# Side-chain replacements in a nanobody against arsenate reductase

The target is arsenate reductase (glutaredoxin) from Gammaproteobacteria.

Target sequence: MCLINIYHNPKCSKSRKTLEILRKKKKKPKVIHYLIETPKDFELIRIANMLNKKVSEIVRVKDISIERERLLLSMDNYSISRWLSDNPKYIERPIVINHKKNKAVICRPPEKVLEVL

Starting nanobody, numbered sequentially rather than by an antibody scheme: QVQLVESGGGLVQAGGSLRLSCAASESISSLEFVGWFRQAPGPEREFVATIFIRTGNTYYRNSVKGRFTISRDNAKNTVYLQMNNMKPEDTAVYYCAAISRKSSFNGFGFDYWGQGTQVTVSS

Co-folded model of the target and the binder:
């Protein structure tokens, strides 16, 4: 059953903790290592929509230079989705989508995952 | 299997308007995205506009934003592309395409395509 997706970075402690919570709840999420299996532009748009966010709002702000932030502000959301797909290290994590409930959350802190279960 | 049939293509003068229709053989509520792509003489099919069915949010290629509007009518299982202030560079075969909710788990991409409808903008 692949109705729950987690966009996971194993080097991120919040991402690891979130996955641990899902497994303790006996959920069998599809684990997407987004740095390796990078979501494409329309998948990123879907993720943002499920979060009730603009694509610009799933960019990791603290990892971004002032110059790049300025560039992103001048771009439309489709263009930002393409940029994120080419630069996946800037995707905020972890993101969990429960497709059965049509809900998604950025799990910062990790316990927010419970909101979509 | 979803079938998509485009209509509404034709010849229009620059500055004019045209509305394309994409009729789906199944309820569009079972789809994730429905969108429009176009192919001019040249190498590639390019994205034009899409609607995310669950929320109704719309997305556009920058060059058509403000001129084109994508919309839907769930009762008719139809998605529309209203094209205003058309330019010669809008001349292309326009294709309706869709991502099914089921197929989005197996490899996210536009899996269903219409046959295309020609749009020609004369100067």
């Amino acid at each position: 059953m692949c109705l729950i997706n987690i966009y996971h970075n194993p080097k991120c402690s919040k991402s690891r903790k979130t996955l641990e919570i899902l497994r303790k709840k006996k959920k069998k999420p599809k684990v997407i290592h987004y740095l390796i299996e990078t979501p494409k532009d329309f998948e990123l748009i879907r993720i943002a929509n499920m979060l009730n966010k603009k694509v610009s709002e799933i960019v990791r702000v603290k990892d971004i230079s002032i110059e790049r932030e300025r560039l992103l502000l001048s771009m439309d959301n489709y263009s930002i989705s393409r940029w994120l797909s080419d630069n996946p290290k800037y995707i905020e994590r972890p993101i969990v989508i429960n497709h059965k409930k049509n809900k998604a959350v950025i799990c910062r802190p990790p316990e927010k995952v419970l909101e979509v279960l | 299997q979803v079938q998509l049939v485009e209509s509404g293509g034709g010849l229009v003068q620059a500055g004019g308007s045209l509305r394309l229709s994409c009729a789906a053989s199944e309820s569009i509520s079972s789809l994730e995205f429905v969108g429009w792509f176009r192919q001019a003489p040249g190498p590639e099919r390019e994205f034009v506009a899409t609607i995310f069915i669950r929320t109704g949010n719309t997305y556009y290629r920058n060059s058509v934003k403000g001129r084109f509007t994508i919309s839907r009518d769930n009762a008719k299982n139809t998605v529309y592309l209203q094209m205003n202030n058309m330019k010669p560079e809008d001349t292309a075969v326009y294709y309706c395409a869709a991502i099914s909710r089921k197929s989005s788990f197996n490899g996210f991409g536009f899996d269903y395509w219409g046959q295309g409808t020609q749009v020609t903008v004369s100067s």

All structures and outcomes here are computed predictions, not measurements.

## CDR1 and CDR2 along the target helix

How does the Phe33 to Pro variant compare with the starting design on predicted binding?

Result: Far behind it. The binder's Phe33, in CDR1, rests against Phe42, Ile45 and Arg46 on a target helix. With proline, the nanobody cannot be placed reliably. Proline restricts the backbone and lacks an amide hydrogen, so it may distort the loop.

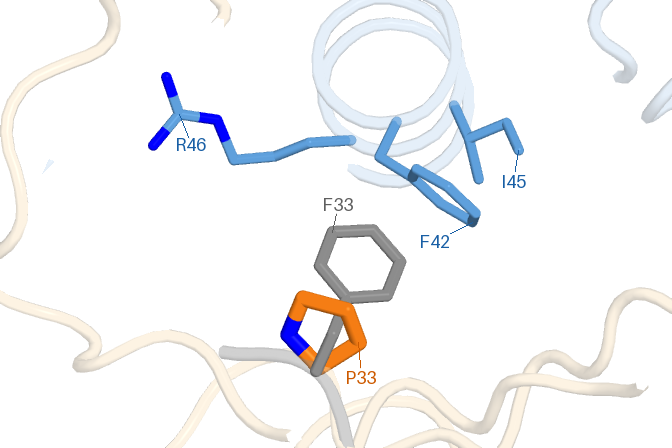
Phe33 to Pro, overlaid on the earlier pose near target Phe42, Ile45 and Arg46, with the old side chain gray, the new one orange and target residues blue. Throughout, dashed lines are the polar contacts of just the one model drawn; the text goes by what most predictions agree on, which may be fewer bonds.

What do Asn57 to Leu and Tyr59 to Leu together do to the modelled bound state?

Result: They greatly destabilise it. Both original CDR2 residues hydrogen-bond to the target's Asn49, and Tyr59 also lies against target Ile45 and Asn77. Leucine side chains cannot form hydrogen bonds, which may be why no dependable pose emerges, though the effects of the two replacements cannot be separated.

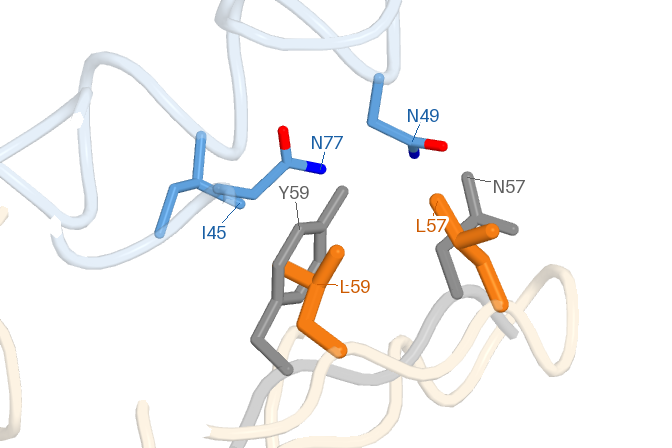
Asn57 to Leu and Tyr59 to Leu, with target Ile45, Asn49 and Asn77.

Does the Phe33 to Leu variant retain less predicted affinity than the starting design?

Result: No, it holds more. Leucine keeps the contact with target Phe42, gives up those with Ile45 and Arg46, and the nanobody shifts. Binder Phe52 now reaches target Ile45, binder Ile99 meets target Arg46, and binder Asn62 hydrogen-bonds to the backbone of target Ser74. Meanwhile, binder Arg54 loses target Met50 and Asn102, and binder Thr55 loses its hydrogen bond to target Asn49.

A smaller hydrophobic side chain seems to let the surrounding residues settle more favorably. This variant becomes the incumbent, the best design so far, and Leu33 is carried forward.

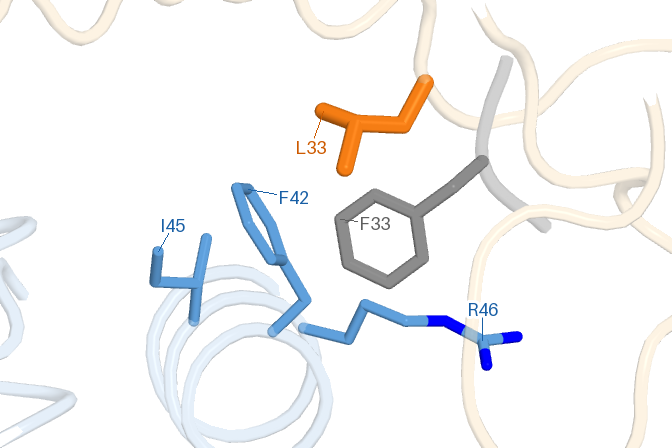
Phe33 to Leu, with target Phe42, Ile45 and Arg46.

## CDR2 and the middle of CDR3

Is predicted binding up, down or flat after Thr55 to Tyr?

Result: Sharply down. In the incumbent, this CDR2 threonine only grazes the target's Asn49, and the variant has no convincing pose. So faint a contact does not explain the loss. A large ring may simply fit this part of the loop poorly.

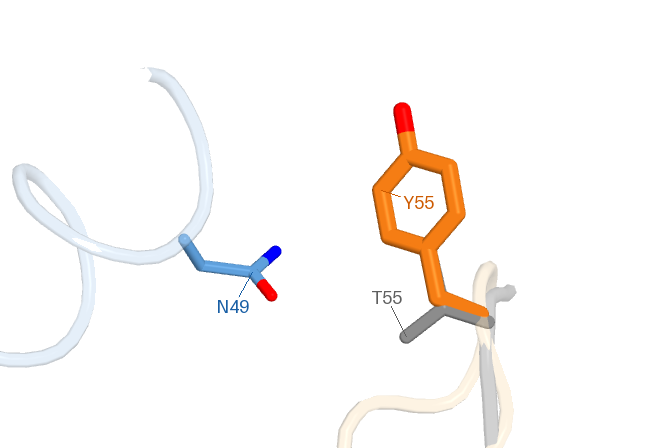
Thr55 to Tyr, overlaid on the earlier pose beside target Asn49.

Where does a variant with Phe52 to Leu and Phe105 to Gln stand against the incumbent on predicted binding?

Result: Far behind it. Phe52 in CDR2 covers target Ile45, Arg46 and Asn49, while Phe105 in CDR3 nestles among target Arg46, Ile47, Met50, Ile97 and His99. Removing both rings probably costs much nonpolar packing, and no reliable complex is found. This pairing cannot show which loss matters more.

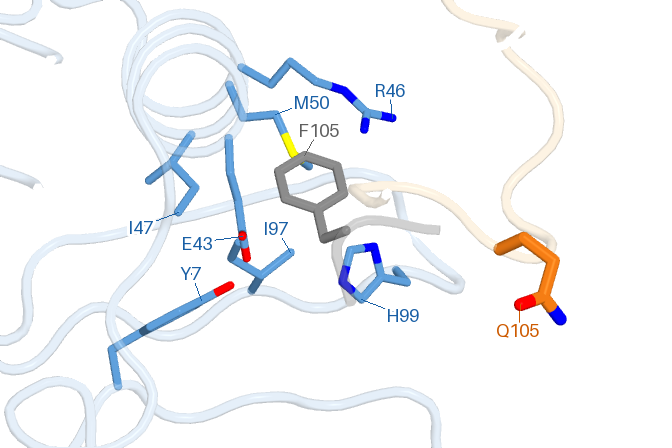
Phe105 to Gln, overlaid on the earlier pose among target residues including Arg46, Ile47, Met50, Ile97 and His99.

How would you describe the effect of Glu32 to Asp with Phe105 to Tyr on the modelled bound state?

Result: It is strongly destabilised, with no trustworthy pose. Glu32 in CDR1 forms a salt bridge with the target's Arg46, and aspartate keeps the charge on a shorter arm. Tyrosine adds a hydroxyl to a ring that sat in largely nonpolar surroundings. From this variant alone, either replacement could be responsible.

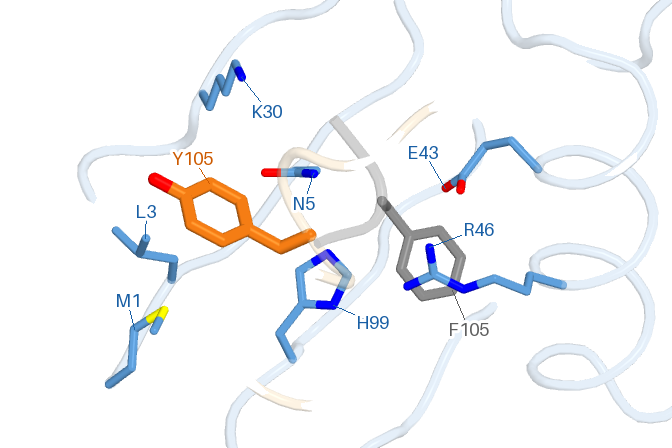
Phe105 to Tyr, with target residues including Leu3, Glu43, Arg46 and His99.

Is the Phe52 to Lys variant expected to retain less affinity than the incumbent?

Result: Yes, much less. The ring that lay across target Ile45, Arg46 and Asn49 gives way to a flexible, positively charged chain, and the binder's placement becomes uncertain. Lost packing is a likely cause, perhaps compounded by repulsion from Arg46.

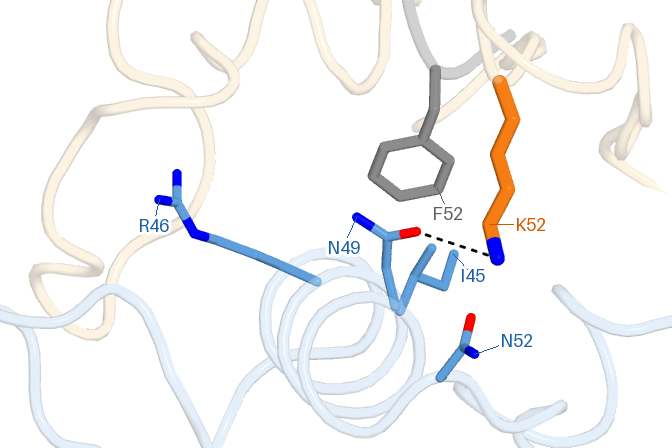
Phe52 to Lys, with target Ile45, Arg46, Asn49 and Asn52.

After Tyr59 to Arg, does predicted binding rise, fall or hold?

Result: It falls steeply. In the incumbent, Tyr59 leans on target Ile45, Val55 and Asn77. Arginine yields no credible pose, so its contacts are unknown. A long, positive side chain may be unwelcome on a target face that already carries several basic residues.

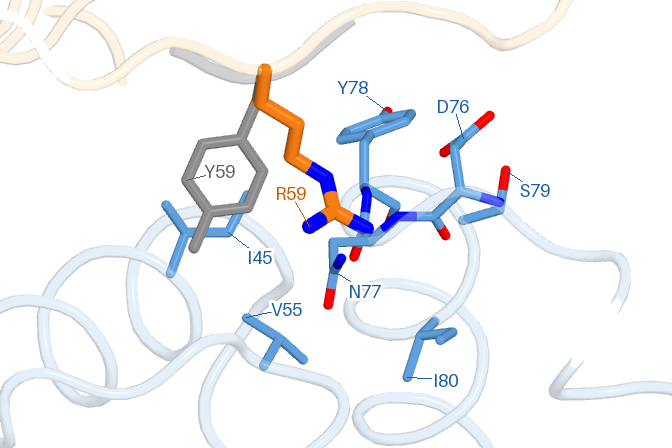
Tyr59 to Arg, overlaid on the earlier pose near target residues including Ile45, Val55 and Asn77.

## Aromatic contacts with target Phe42 and Ile45

How does the Phe110 to Trp variant rank against the incumbent on predicted binding?

Result: Far behind it. Phe110 in CDR3 is one of several binder residues gathered around the target's Phe42. Tryptophan is also aromatic, yet the complex can no longer be modelled with confidence. Its larger ring system may crowd that cluster.

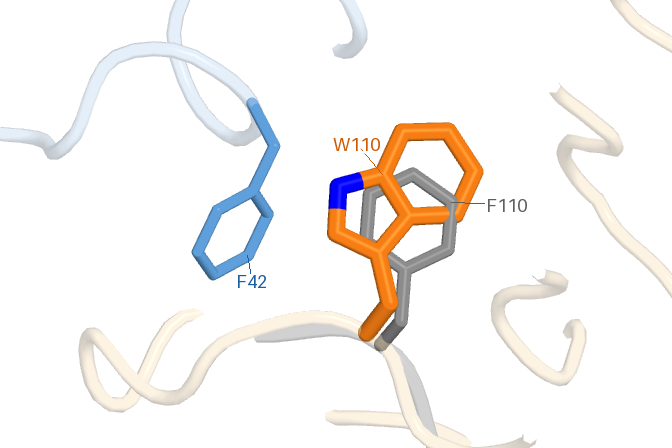
Phe110 to Trp, beside target Phe42.

What does Phe52 to Leu alone do to the modelled bound state?

Result: It severely destabilises it. No dependable pose remains, so this replacement is damaging even with Phe105 intact. Leucine is hydrophobic, but it probably cannot match the broad, flat face that phenylalanine presents to target Ile45, Arg46 and Asn49.

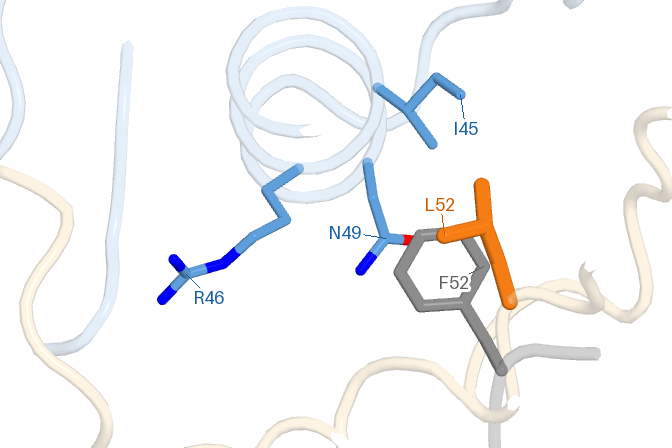
Phe52 to Leu, with target Ile45, Arg46 and Asn49.

Does the Phe110 to Thr variant keep less predicted affinity than the incumbent?

Result: Yes, far less, and its position on the target is unresolved. Small, polar threonine probably leaves a gap where the ring met target Phe42. With both a larger and a smaller residue faring badly, the site appears to need a close fit.

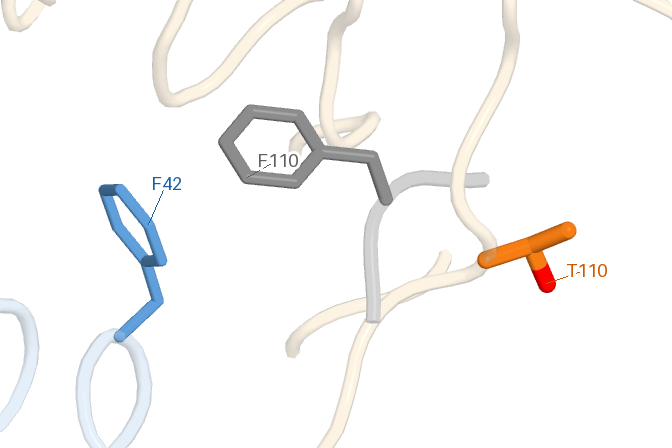
Phe110 to Thr, overlaid on the earlier pose beside target Phe42.

## Around target Arg46

Up, down or flat: where does predicted binding go with Glu32 to Asp alone?

Result: Essentially flat. Aspartate keeps the salt bridge to target Arg46 while losing glutamate's packing against it, so charge seems to count for more than length. This also points to Phe105 to Tyr as the likely problem in the earlier pair, although that replacement is not tested alone. The incumbent keeps Glu32.

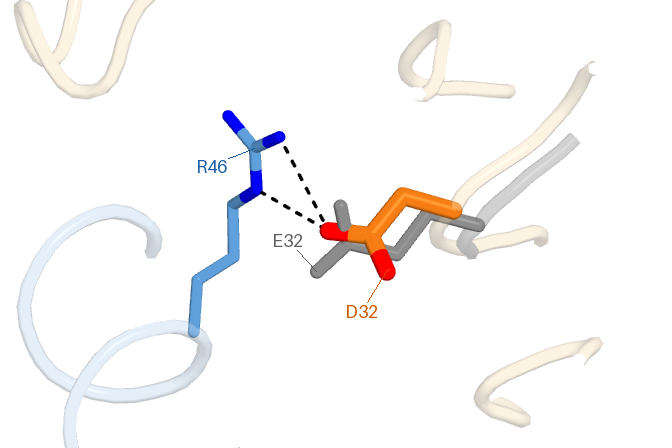
Glu32 to Asp, beside target Arg46.

How does a variant with Ser103 to Leu and Ser104 to Gly measure up to the incumbent on predicted binding?

Result: It trails far behind, without a reliable pose. In CDR3, the backbone of Ser103 hydrogen-bonds to the target's Arg46, which Ser104 only brushes. Leucine adds bulk and glycine adds flexibility, and either might move the backbone out of position.

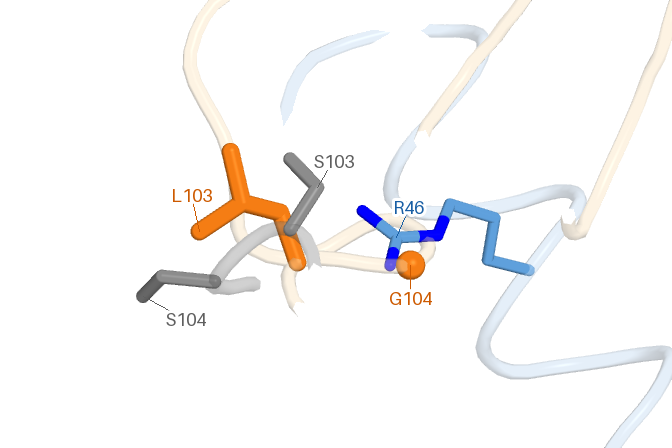
Ser103 to Leu and Ser104 to Gly, overlaid on the earlier pose beside target Arg46.

What is the impact of Phe52 to Gln on the modelled bound state?

Result: It is heavily destabilised. Glutamine could in principle hydrogen-bond to target Asn49, but no convincing arrangement appears. Charged, aliphatic and neutral polar replacements all fare badly here, suggesting that the ring's packing over target Ile45, Arg46 and Asn49 is what matters.

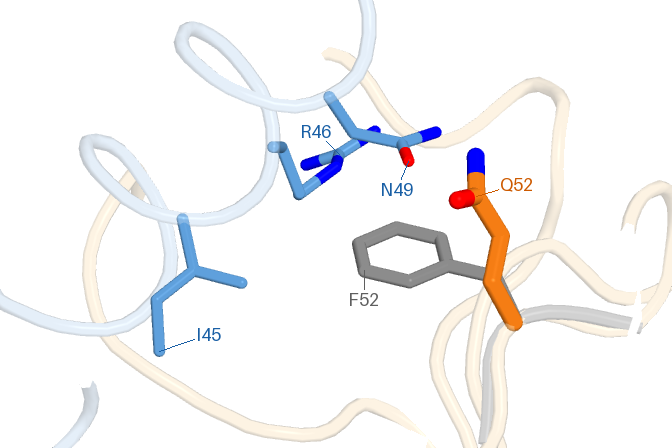
Phe52 to Gln, overlaid on the earlier pose near target Ile45, Arg46 and Asn49.

Is the Ser103 to Asp variant predicted to hold less affinity than the incumbent?

Result: Yes, much less. An acid near the target's Arg46 looks attractive, but the nanobody loses its well-defined pose. Ser103 binds that arginine through its backbone, so the contact does not directly explain the loss. Small, neutral serine may help the loop hold its shape.

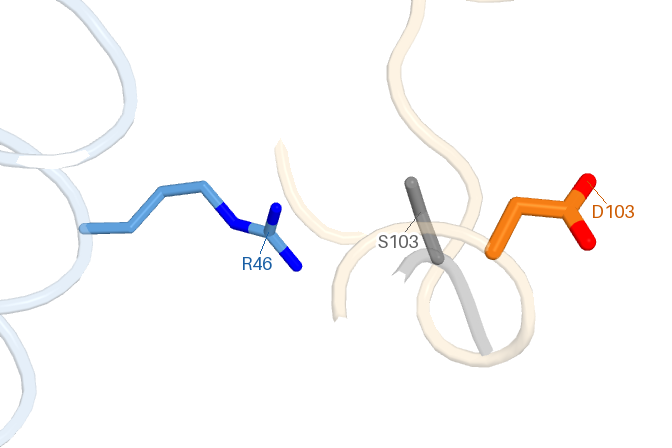
Ser103 to Asp, overlaid on the earlier pose beside target Arg46.

## CDR2 near target Asn77

Does predicted binding go up, go down or stay flat with Arg54 to Thr and Tyr59 to Asp?

Result: It goes sharply up. At binder position 54, neither arginine nor threonine makes a lasting target contact. At position 59, tyrosine's packing against target Ile45 and Val55 is lost. Aspartate instead forms a salt bridge with the target's Lys54, and both touches and hydrogen-bonds to target Asn77.

Both replacements make the binder less positive, which may suit this basic surface and would fit the poor showing of Tyr59 to Arg. The salt bridge is a plausible contributor, but neither replacement is tested alone, so the gain belongs to the pair. Both are carried forward.

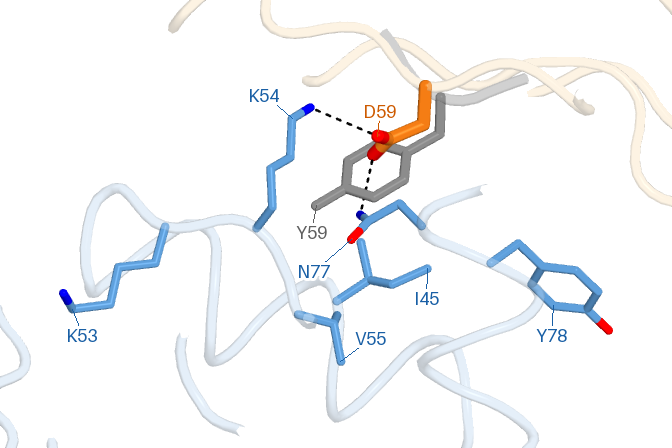
Tyr59 to Asp, with target residues including Ile45, Lys54, Val55 and Asn77.

## The whole interface

The best design overall combines Phe33 to Leu, Arg54 to Thr and Tyr59 to Asp. It has a confidently modelled interface and is predicted to bind far better than the starting nanobody.

Final sequence: QVQLVESGGGLVQAGGSLRLSCAASESISSLELVGWFRQAPGPEREFVATIFITTGNTDYRNSVKGRFTISRDNAKNTVYLQMNNMKPEDTAVYYCAAISRKSSFNGFGFDYWGQGTQVTVSS

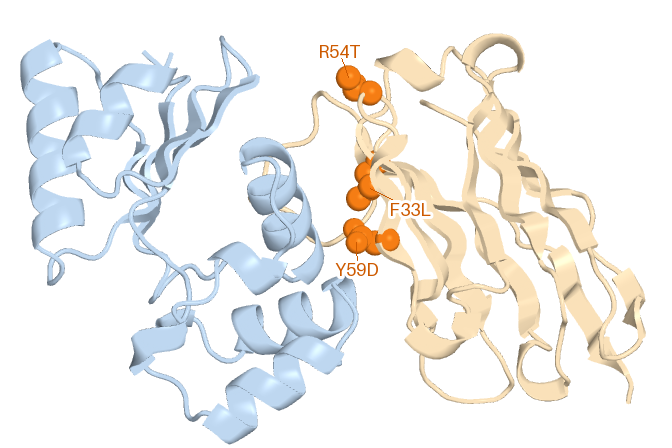
The final complex, with the target pale blue, the binder pale orange and side chains that differ from the start as orange spheres.

What do the predictions favor against this target?

They favor a closely fitted, mostly hydrophobic surround for target Phe42, supplied by binder Leu33, Phe37, Phe47, Thr50 and Phe110. Leucine is preferred to phenylalanine at position 33, while phenylalanine is the best residue tried at 110. Binder Phe52 should keep its ring over target Ile45, Arg46 and Asn49. Phe105 also looks worth keeping against target Ile47, Met50 and His99, though that evidence comes only from paired replacements.

Around this core, they favor complementary polar groups. Target Arg46 takes either acid at binder position 32, along with backbone hydrogen bonds from binder Ser103 and Ser104. Target Asn49 takes a hydrogen bond from binder Asn57. Target Lys54 and Asn77 are well served by binder Asp59, in a design that also carries neutral Thr54.

The predictions argue against proline at binder position 33, tyrosine at 55, a positive charge at 52 or 59, loss of the ring at 52, and a much larger or smaller residue at 110. They also discourage disturbing the CDR3 serines, even to bring a negative charge near the target's Arg46.